# Designing a minibinder against a four-helix bundle protein

The target is a four-helix bundle protein from Verrucomicrobiota, and the sequence used may be just one domain of it.

Target sequence: MVENRYKVKSLKRYNVQSSGNQPQQAKRFQTFEDLEVYQVAREFRKAMYAVSRRLPDFERFELASQIRRAAVSLTNNIAEGHGRFHYPDQIKFLLQARGSLEELIDDLNVCLDENYLPAVEIEPLKQLGWRALNVVNGYGRFLREKKAGKVSALREGESASAFEQDDDPFADRTL

The binder has 73 residues and forms two helices joined by a loop.

Starting binder: MKYTIEQLFEIVGKLQKKVDKLRGKKNYLIVEPGFDDDDPETVKLQRQINFVKSIRAYFRKQLRKLLKEQAEQ

Predicted complex (target, then binder):
Amino acid sequence: MVENRYKVKSLKRYNVQSSGNQPQQAKRFQTFEDLEVYQVAREFRKAMYAVSRRLPDFERFELASQIRRAAVSLTNNIAEGHGRFHYPDQIKFLLQARGSLEELIDDLNVCLDENYLPAVEIEPLKQLGWRALNVVNGYGRFLREKKAGKVSALREGESASAFEQDDDPFADRTL
Amino acid sequence: MKYTIEQLFEIVGKLQKKVDKLRGKKNYLIVEPGFDDDDPETVKLQRQINFVKSIRAYFRKQLRKLLKEQAEQ
């Protein structure tokens, strides 16, 4: 069973809205902003933007630019995946977001190696990145489980191991 | 040594695009049903990614050195 800490909150949907001639819109879907995975990624993006502003000016168009690009890519891909109808597409965008997240964590290693920020500041930032990575991996396991459930329903009798926990790209890593 | 700052930005940018493309290929394979743990194509793609990243890191170090020297003048 995939851990559900990344699960989108269920919507308490009532919309009291109503006024005379205006159409009532009952929004039954959750926006990507309601996803835990988006919220933790957005928090990390904001922290990494702050890091990019602290770098020396000669990094403006290199490391700082790469940090900003990856930080935007991180949250944009989560949002894009949420808008996709098919689970394989959702998973693909999430994996792209995970790549950007891993890139940002490594950018913190560069910041440490070049002495742009002290280790005492880098460590909490990496913990925030690792927390976001854990939530991304949990959400990925959730999506993969949903995809596997659809395949299993169509192929009754196939072993559950055919959907491979050993090949799970979202499995927790000891690294 | 023999590259200008502008050439190094172009080289690093092209290498980044190559890494992104290879990651996309790998990610597409991983989401497919029936994926095996030791799929040779996934392993090959990861090796290619690591190789291109190492080349990119080399050129990024050169670029950083030149940018730092320029700023010190």
């Amino acid at each position: 069973m995939v851990e559900n800490r990344y699960k989108v909150k269920s919507l308490k949907r009532y919309n009291v809205q109503s006024s005379g001639n205006q159409p009532q819109q009952a929004k039954r879907f959750q926006t990507f902003e309601d996803l835990e995975v988006y919220q933790v990624a957005r928090e990390f993006r904001k922290a990494m933007y702050a890091v990019s502003r602290r770098l020396p000016d000669f990094e403006r168009f290199e490391l700082a630019s790469q940090i900003r690009r990856a930080a935007v890519s991180l949250t944009n891909n989560i949002a894009e995946g949420h808008g996709r109808f098919h689970y394989p597409d959702q998973i693909k965008f999430l994996l792209q977001a995970r790549g950007s997240l891993e890139e940002l964590i490594d950018d913190l290693n560069v910041c440490l190696d070049e002495n742009y920020l002290p280790a005492v500041e880098i460590e909490p930032l990496k913990q925030l990145g690792w927390r976001a990575l854990n939530v991304v991996n949990g959400y990925g396991r959730f999506l993969r489980e949903k995809k596997a459930g659809k395949v299993s329903a169509l192929r009754e009798g196939e072993s559950a191991s055919a959907f491979e926990q050993d090949d799970d790209p979202f499995a927790d890593r000891t690294l | 040594m023999k590259y200008t700052i502008e050439q190094l930005f172009e080289i690093v940018g092209k290498l980044q695009k190559k890494v992104d493309k290879l990651r996309g290929k790998k990610n597409y394979l991983i989401v497919e049903p029936g994926f095996d743990d030791d799929d040779p194509e996934t392993v090959k793609l990861q090796r290619q990614i690591n190789f291109v990243k190492s080349i990119r890191a080399y050129f990024r170090k050169q670029l950083r050195k030149l940018l730092k020297e320029q700023a010190e003048q």

The target's site is largely helical. It includes an acidic patch (Glu59, Glu62, Glu114) beside Phe58, nonpolar Ile91 and Leu95, and basic Arg98, Arg144 and Lys147. Every structure here, and every gain, loss or tie, is computed rather than measured. Mutations are always in the binder, and each round is compared with the best design so far.

## The helices and the target's glutamates

Problem: In helix 1, Gln16 grazes the target's Arg69 and Glu103, and Arg23 grazes Gly99 and Glu103. What does Gln16→Ser/Arg23→Lys do?

Solution: Predicted affinity is far lower, and the binder has no reliable placement. Shorter side chains may fall short of the target, though such faint contacts hardly explain so large a drop.

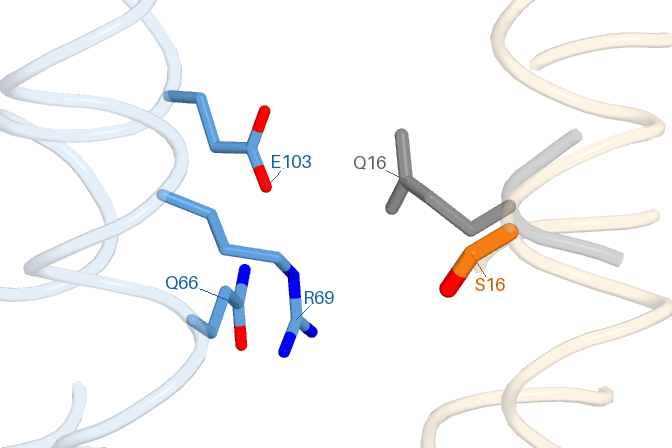
Gln16→Ser near Gln66, Arg69 and Glu103, with the old side chain gray, the new one orange and target residues blue. These views use one predicted model apiece and draw its polar contacts as dashes; the text counts only contacts that most of the models share.

Problem: Arg64, in helix 2, forms a salt bridge with the target's Glu59 and rests against Glu114. How does Arg23→Gln/Arg64→Gln fare?

Solution: Computed binding goes down sharply, leaving no trustworthy pose. Neutral glutamine cannot form a salt bridge, a plausible cause, but the two mutations cannot be separated.

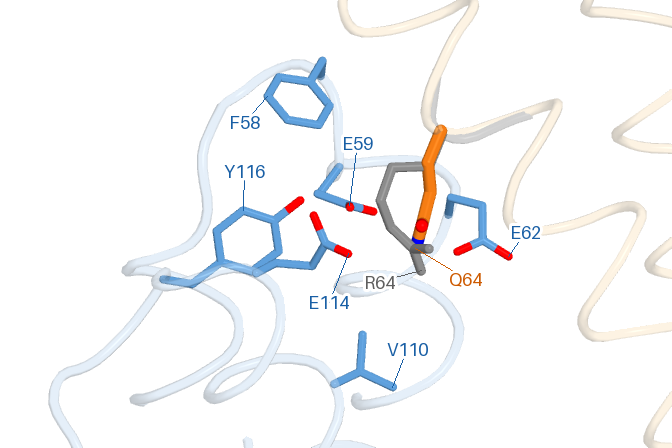
Arg64→Gln, laid onto the earlier pose, near the target's Glu59, Glu62 and Glu114.

Problem: Leu67, also in helix 2, lies against the target's Phe58 and Glu62. What follows from Leu67→Lys alone?

Solution: The binder is much less likely to bind, by the model, and finds no convincing position. In this setting, a possible charge pair with Glu62 apparently fails to make up for leucine's nonpolar packing.

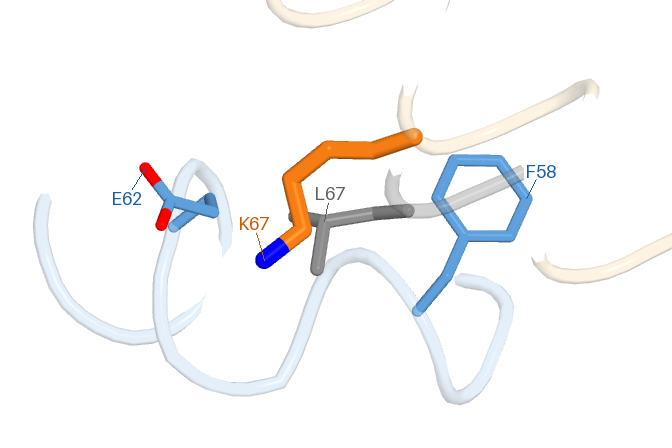
Leu67→Lys beside the target's Phe58 and Glu62.

## The loop and its surroundings

Problem: Asp36, in the loop, has no lasting contact with the target. Does Asp36→Thr matter?

Solution: Predicted affinity is higher, and Thr36 is carried forward. It only brushes the target's Arg144, while the binder's Lys26 comes near the like-charged Arg98. These contacts do not explain the gain.

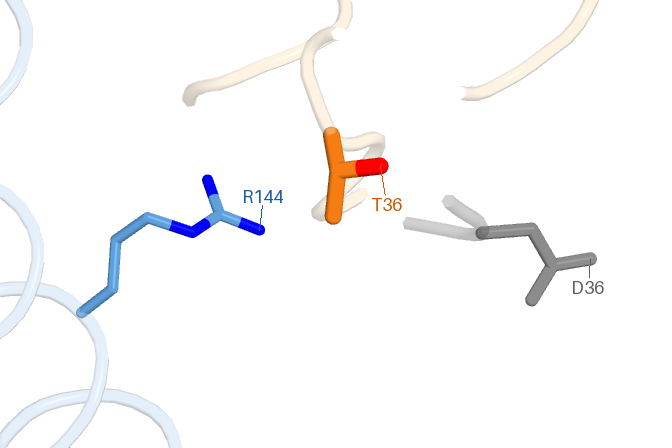
Asp36→Thr near the target's Arg144, with the old binder laid onto the new pose.

Problem: The loop's Gly34 makes a backbone hydrogen bond to the target's Arg144, and Asp37 a salt bridge with Arg98. What comes of Gly34→Asp/Asp37→Tyr?

Solution: The modelled interface deteriorates, so both are discarded. Asp34 has no steady partner, Tyr37 lies along the target's Asp167, Asp168 and Pro169 with a backbone hydrogen bond to Asp167, and Arg64 loses a salt bridge with Glu114. The loop may miss glycine's flexibility or aspartate's charge.

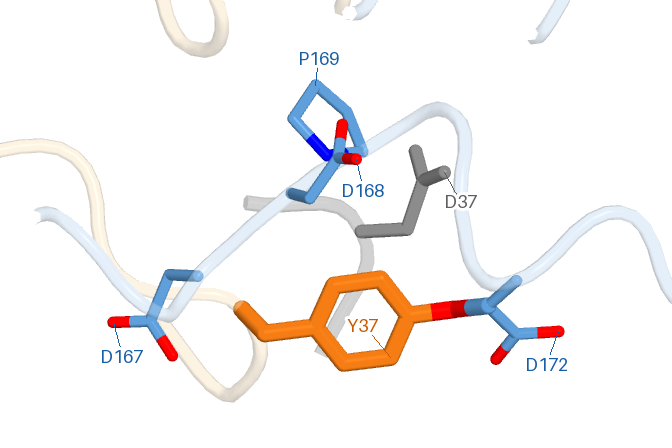
Asp37→Tyr near the target's Asp167, Asp168 and Pro169, with the old binder laid onto the new pose.

Problem: In helix 1, Lys26 sits near the target's Arg98 and Glu32 skims Lys147. Where does Lys26→Arg/Glu32→Lys lead?

Solution: Computed binding is about unchanged, and neither is kept. Arg26 has no stable contact, and Lys32 still skims Lys147. The binder's Arg60 gains packing against Glu62, while the Gly34–Arg144, Asp37–Arg98 and Arg64–Glu114 links disappear, suggesting that those three are not indispensable.

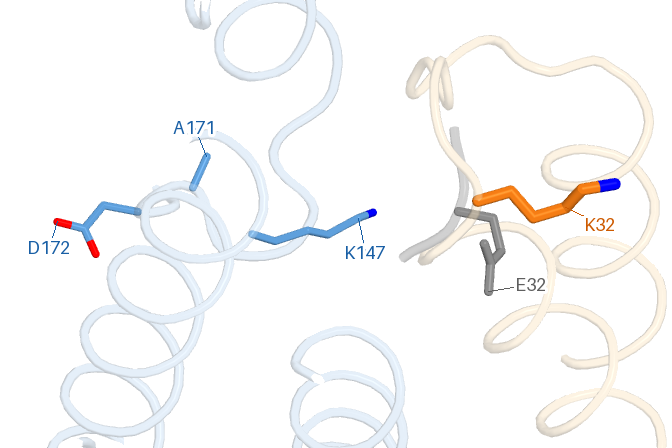
Glu32→Lys near the target's Lys147, Ala171 and Asp172.

Problem: The loop's Phe35 just reaches the target's Arg144, while Leu67 meets Phe58 and Glu62. What about Phe35→Arg/Leu67→Arg?

Solution: The pair is expected to hurt badly, and no dependable pose emerges. Arg35 might repel Arg144, and Arg67 might disturb packing against Phe58, but neither is tested alone.

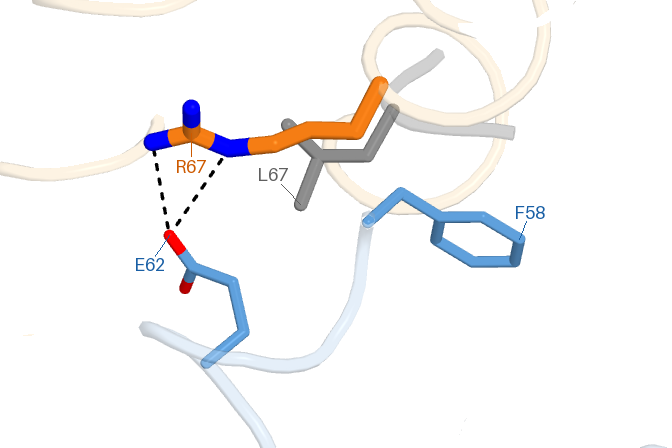
Leu67→Arg beside the target's Phe58 and Glu62.

Problem: Phe9, in helix 1, leans on the target's Glu62, and Phe35 still grazes Arg144. What is the effect of Phe9→Ile/Phe35→His?

Solution: Predicted affinity is much lower, with the binder's position uncertain. Branched isoleucine may fit poorly where a flat ring lay, or the loop may prefer a larger ring than histidine's.

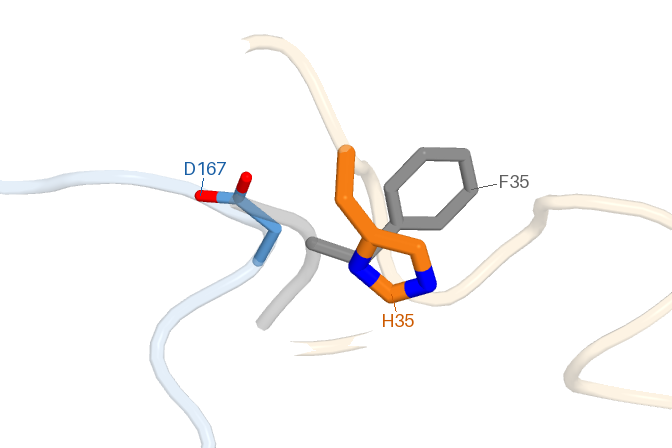
Phe35→His near the target's Asp167.

Problem: Lys17, in helix 1, has no regular target partner. How does changing it along with that same loop ring, Lys17→Ala/Phe35→Tyr, turn out?

Solution: Computed binding goes up, and both stay. Ala17 has no steady contact either, Tyr35 lightly touches the target's Arg144 and Pro169, and the binder's Ala71 leaves Phe58. Alanine favors helices and tyrosine preserves an aromatic ring, but the contacts offer no clear explanation.

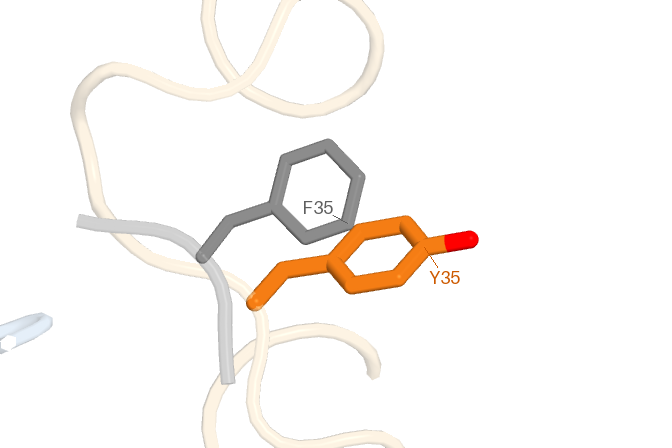
Phe35→Tyr, with no target residue close enough to draw.

## Across both helices

Problem: Arg64 now packs and forms salt bridges with the target's Glu59 and Glu114, and Leu67 still meets Phe58 and Glu62. What does Arg64→Asn/Leu67→Met bring?

Solution: The modelled interface deteriorates severely, and no pose is credible. Methionine remains nonpolar, so suspicion falls more on the short, uncharged asparagine, though this is not isolated.

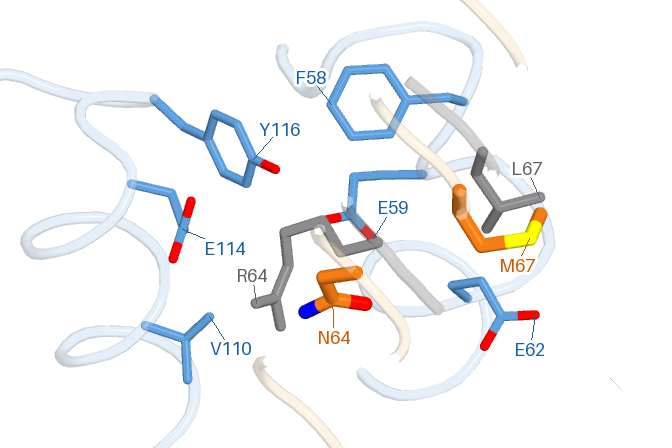
Arg64→Asn/Leu67→Met near the target's Phe58, Glu59, Glu62 and Glu114.

Problem: Neither Pro33, in helix 1, nor Gln48, in helix 2, holds a steady target contact. What happens with Pro33→Lys/Gln48→Lys?

Solution: The binder is more likely to bind, by the model, and keeps both. Neither lysine engages the target. Instead, Tyr35 gains a backbone hydrogen bond to the target's Arg144 and Arg56 a salt bridge with Glu103, while Ile30 loses Pro169 and Thr36 loses Asp167 and Pro169. The benefit is probably indirect, perhaps a resettling of the loop.

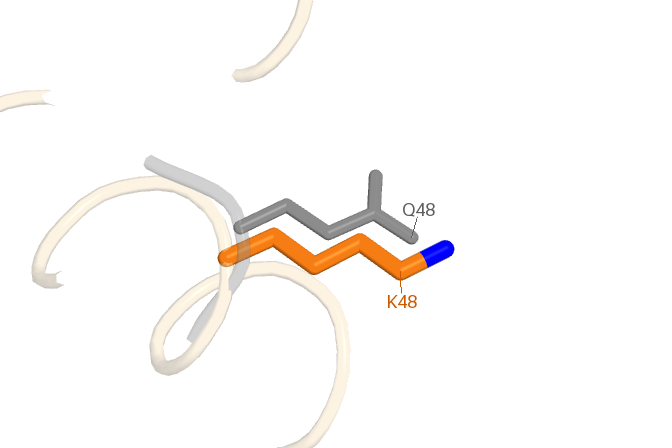
Gln48→Lys, with no target residue within drawing range.

Problem: Val31, in helix 1, nestles against the target's Pro88, Ile91 and Lys92, with a backbone hydrogen bond to Lys147. Phe9 touches Glu62, and Leu67 touches Phe58 and Glu62. What results from Phe9→His/Val31→Tyr/Leu67→Lys?

Solution: Predicted affinity is higher, and all three are adopted. Tyr31 keeps valine's contacts and adds Leu95. His9 hydrogen-bonds to Glu62, and Lys67 packs and forms a salt bridge there, while the binder's Arg60 and Leu63 let go of it. Broader packing and polar partners for the glutamate may both contribute. Lys67 alone was very costly earlier, so its effect evidently depends on the surrounding sequence.

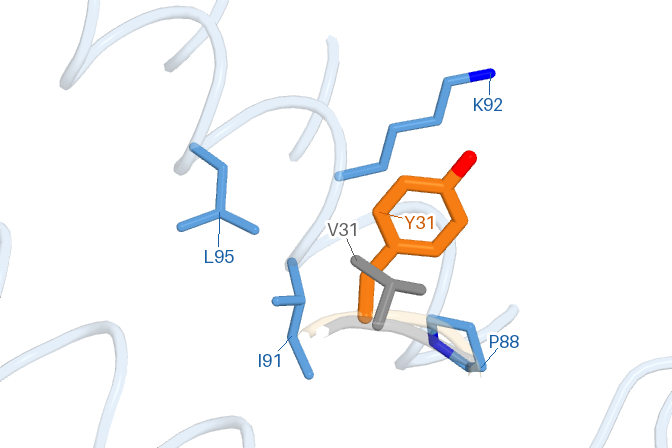
Val31→Tyr against the target's Pro88, Ile91, Lys92 and Leu95.

Problem: Arg23 skims the target's Gly99, while Arg64 pairs with Glu59 and rests on Glu114. How does Arg23→Gln/Arg64→Leu compare?

Solution: Computed binding goes down steeply, and the binder cannot be placed with confidence. Leucine offers the glutamates no charge, which again points to Arg64, although losing Arg23 could also be responsible.

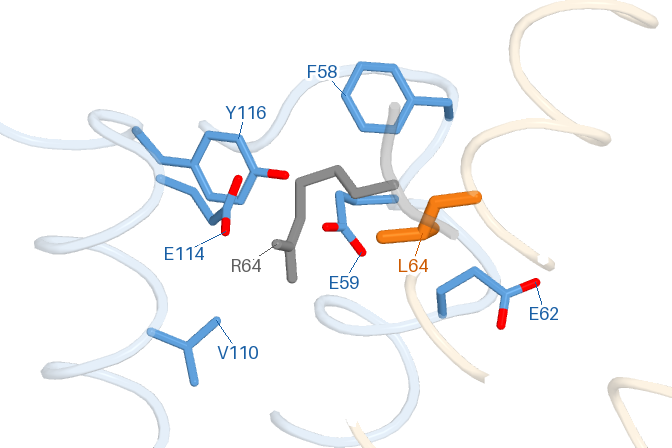
Arg64→Leu near the target's Glu59, Glu62 and Glu114.

Problem: His9 hydrogen-bonds to the target's Glu62, Lys26 lies near Arg98, and Tyr31 covers the patch around Ile91. What does His9→Phe/Lys26→Arg/Tyr31→Val do?

Solution: The combination is expected to hurt and is set aside. The pose shifts, Phe9 has no steady contact, Val31 misses Leu95, and Arg26 remains near Arg98. Since Arg26 was part of an earlier tie, the two reversions are the likelier cause.

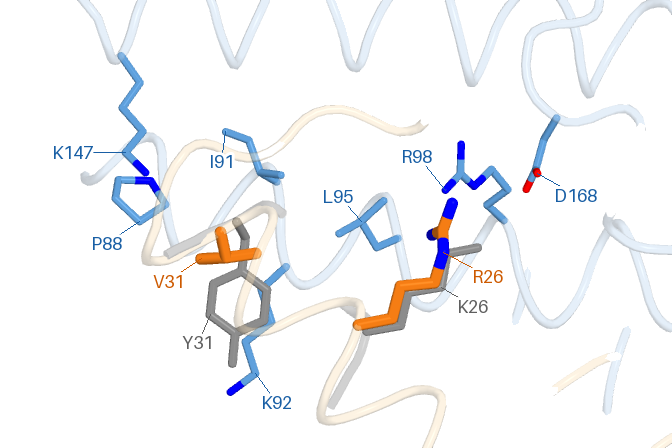
Tyr31→Val/Lys26→Arg near the target's Ile91, Leu95, Arg98 and Lys147.

Problem: Ile30, in helix 1, sits against the target's Leu95, while Arg56 and Leu66, in helix 2, currently have no steady contact. What about Ile30→Gln/Arg56→Leu/Leu66→Pro?

Solution: By the model, this variant is far less likely to bind, and it has no settled pose. Proline may break helix 2, and polar glutamine is a poor match for Leu95, but the blame cannot be divided.

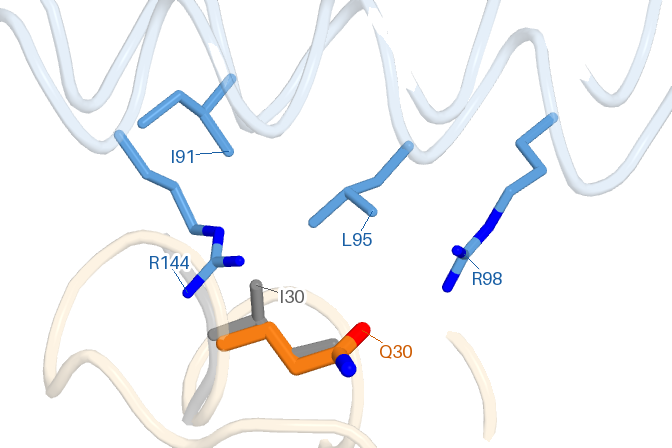
Ile30→Gln, laid onto the earlier pose, near the target's Ile91, Leu95 and Arg98.

## The whole interface

The best design overall comes from the Phe9→His/Val31→Tyr/Leu67→Lys round and also carries Ala17, Lys33, Tyr35, Thr36 and Lys48. Its predicted affinity is far higher than the starting binder's, and its interface is modelled with confidence.

Final binder: MKYTIEQLHEIVGKLQAKVDKLRGKKNYLIYEKGYTDDDPETVKLQRKINFVKSIRAYFRKQLRKLKKEQAEQ

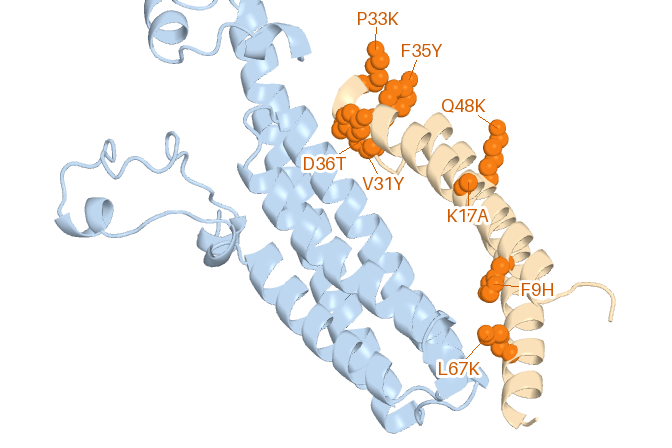
The final complex, with the target pale blue, the binder pale orange and side chains that differ from the start as orange spheres.

At the target's acidic patch, the predictions favor long, positive side chains and a hydrogen-bonding ring: Arg64 for Glu59 and Glu114, and Lys67 with His9 for Glu62. The binder's Lys68 and Ala71 cover Phe58. Around the target's Ile91 and Leu95, they favor close packing by Asn27, nonpolar Ile30 and a large aromatic Tyr31, whose backbone also bonds to Lys147. In the loop, they favor Tyr35 and Thr36, with Asp37 facing the target's Arg98.

The predictions argue against replacing Arg64 or Arg23, making position 30 polar or putting proline in helix 2, although each was tried only alongside other mutations. They also warn against treating Lys67 as a gain in itself, since it suits only some versions of this binder.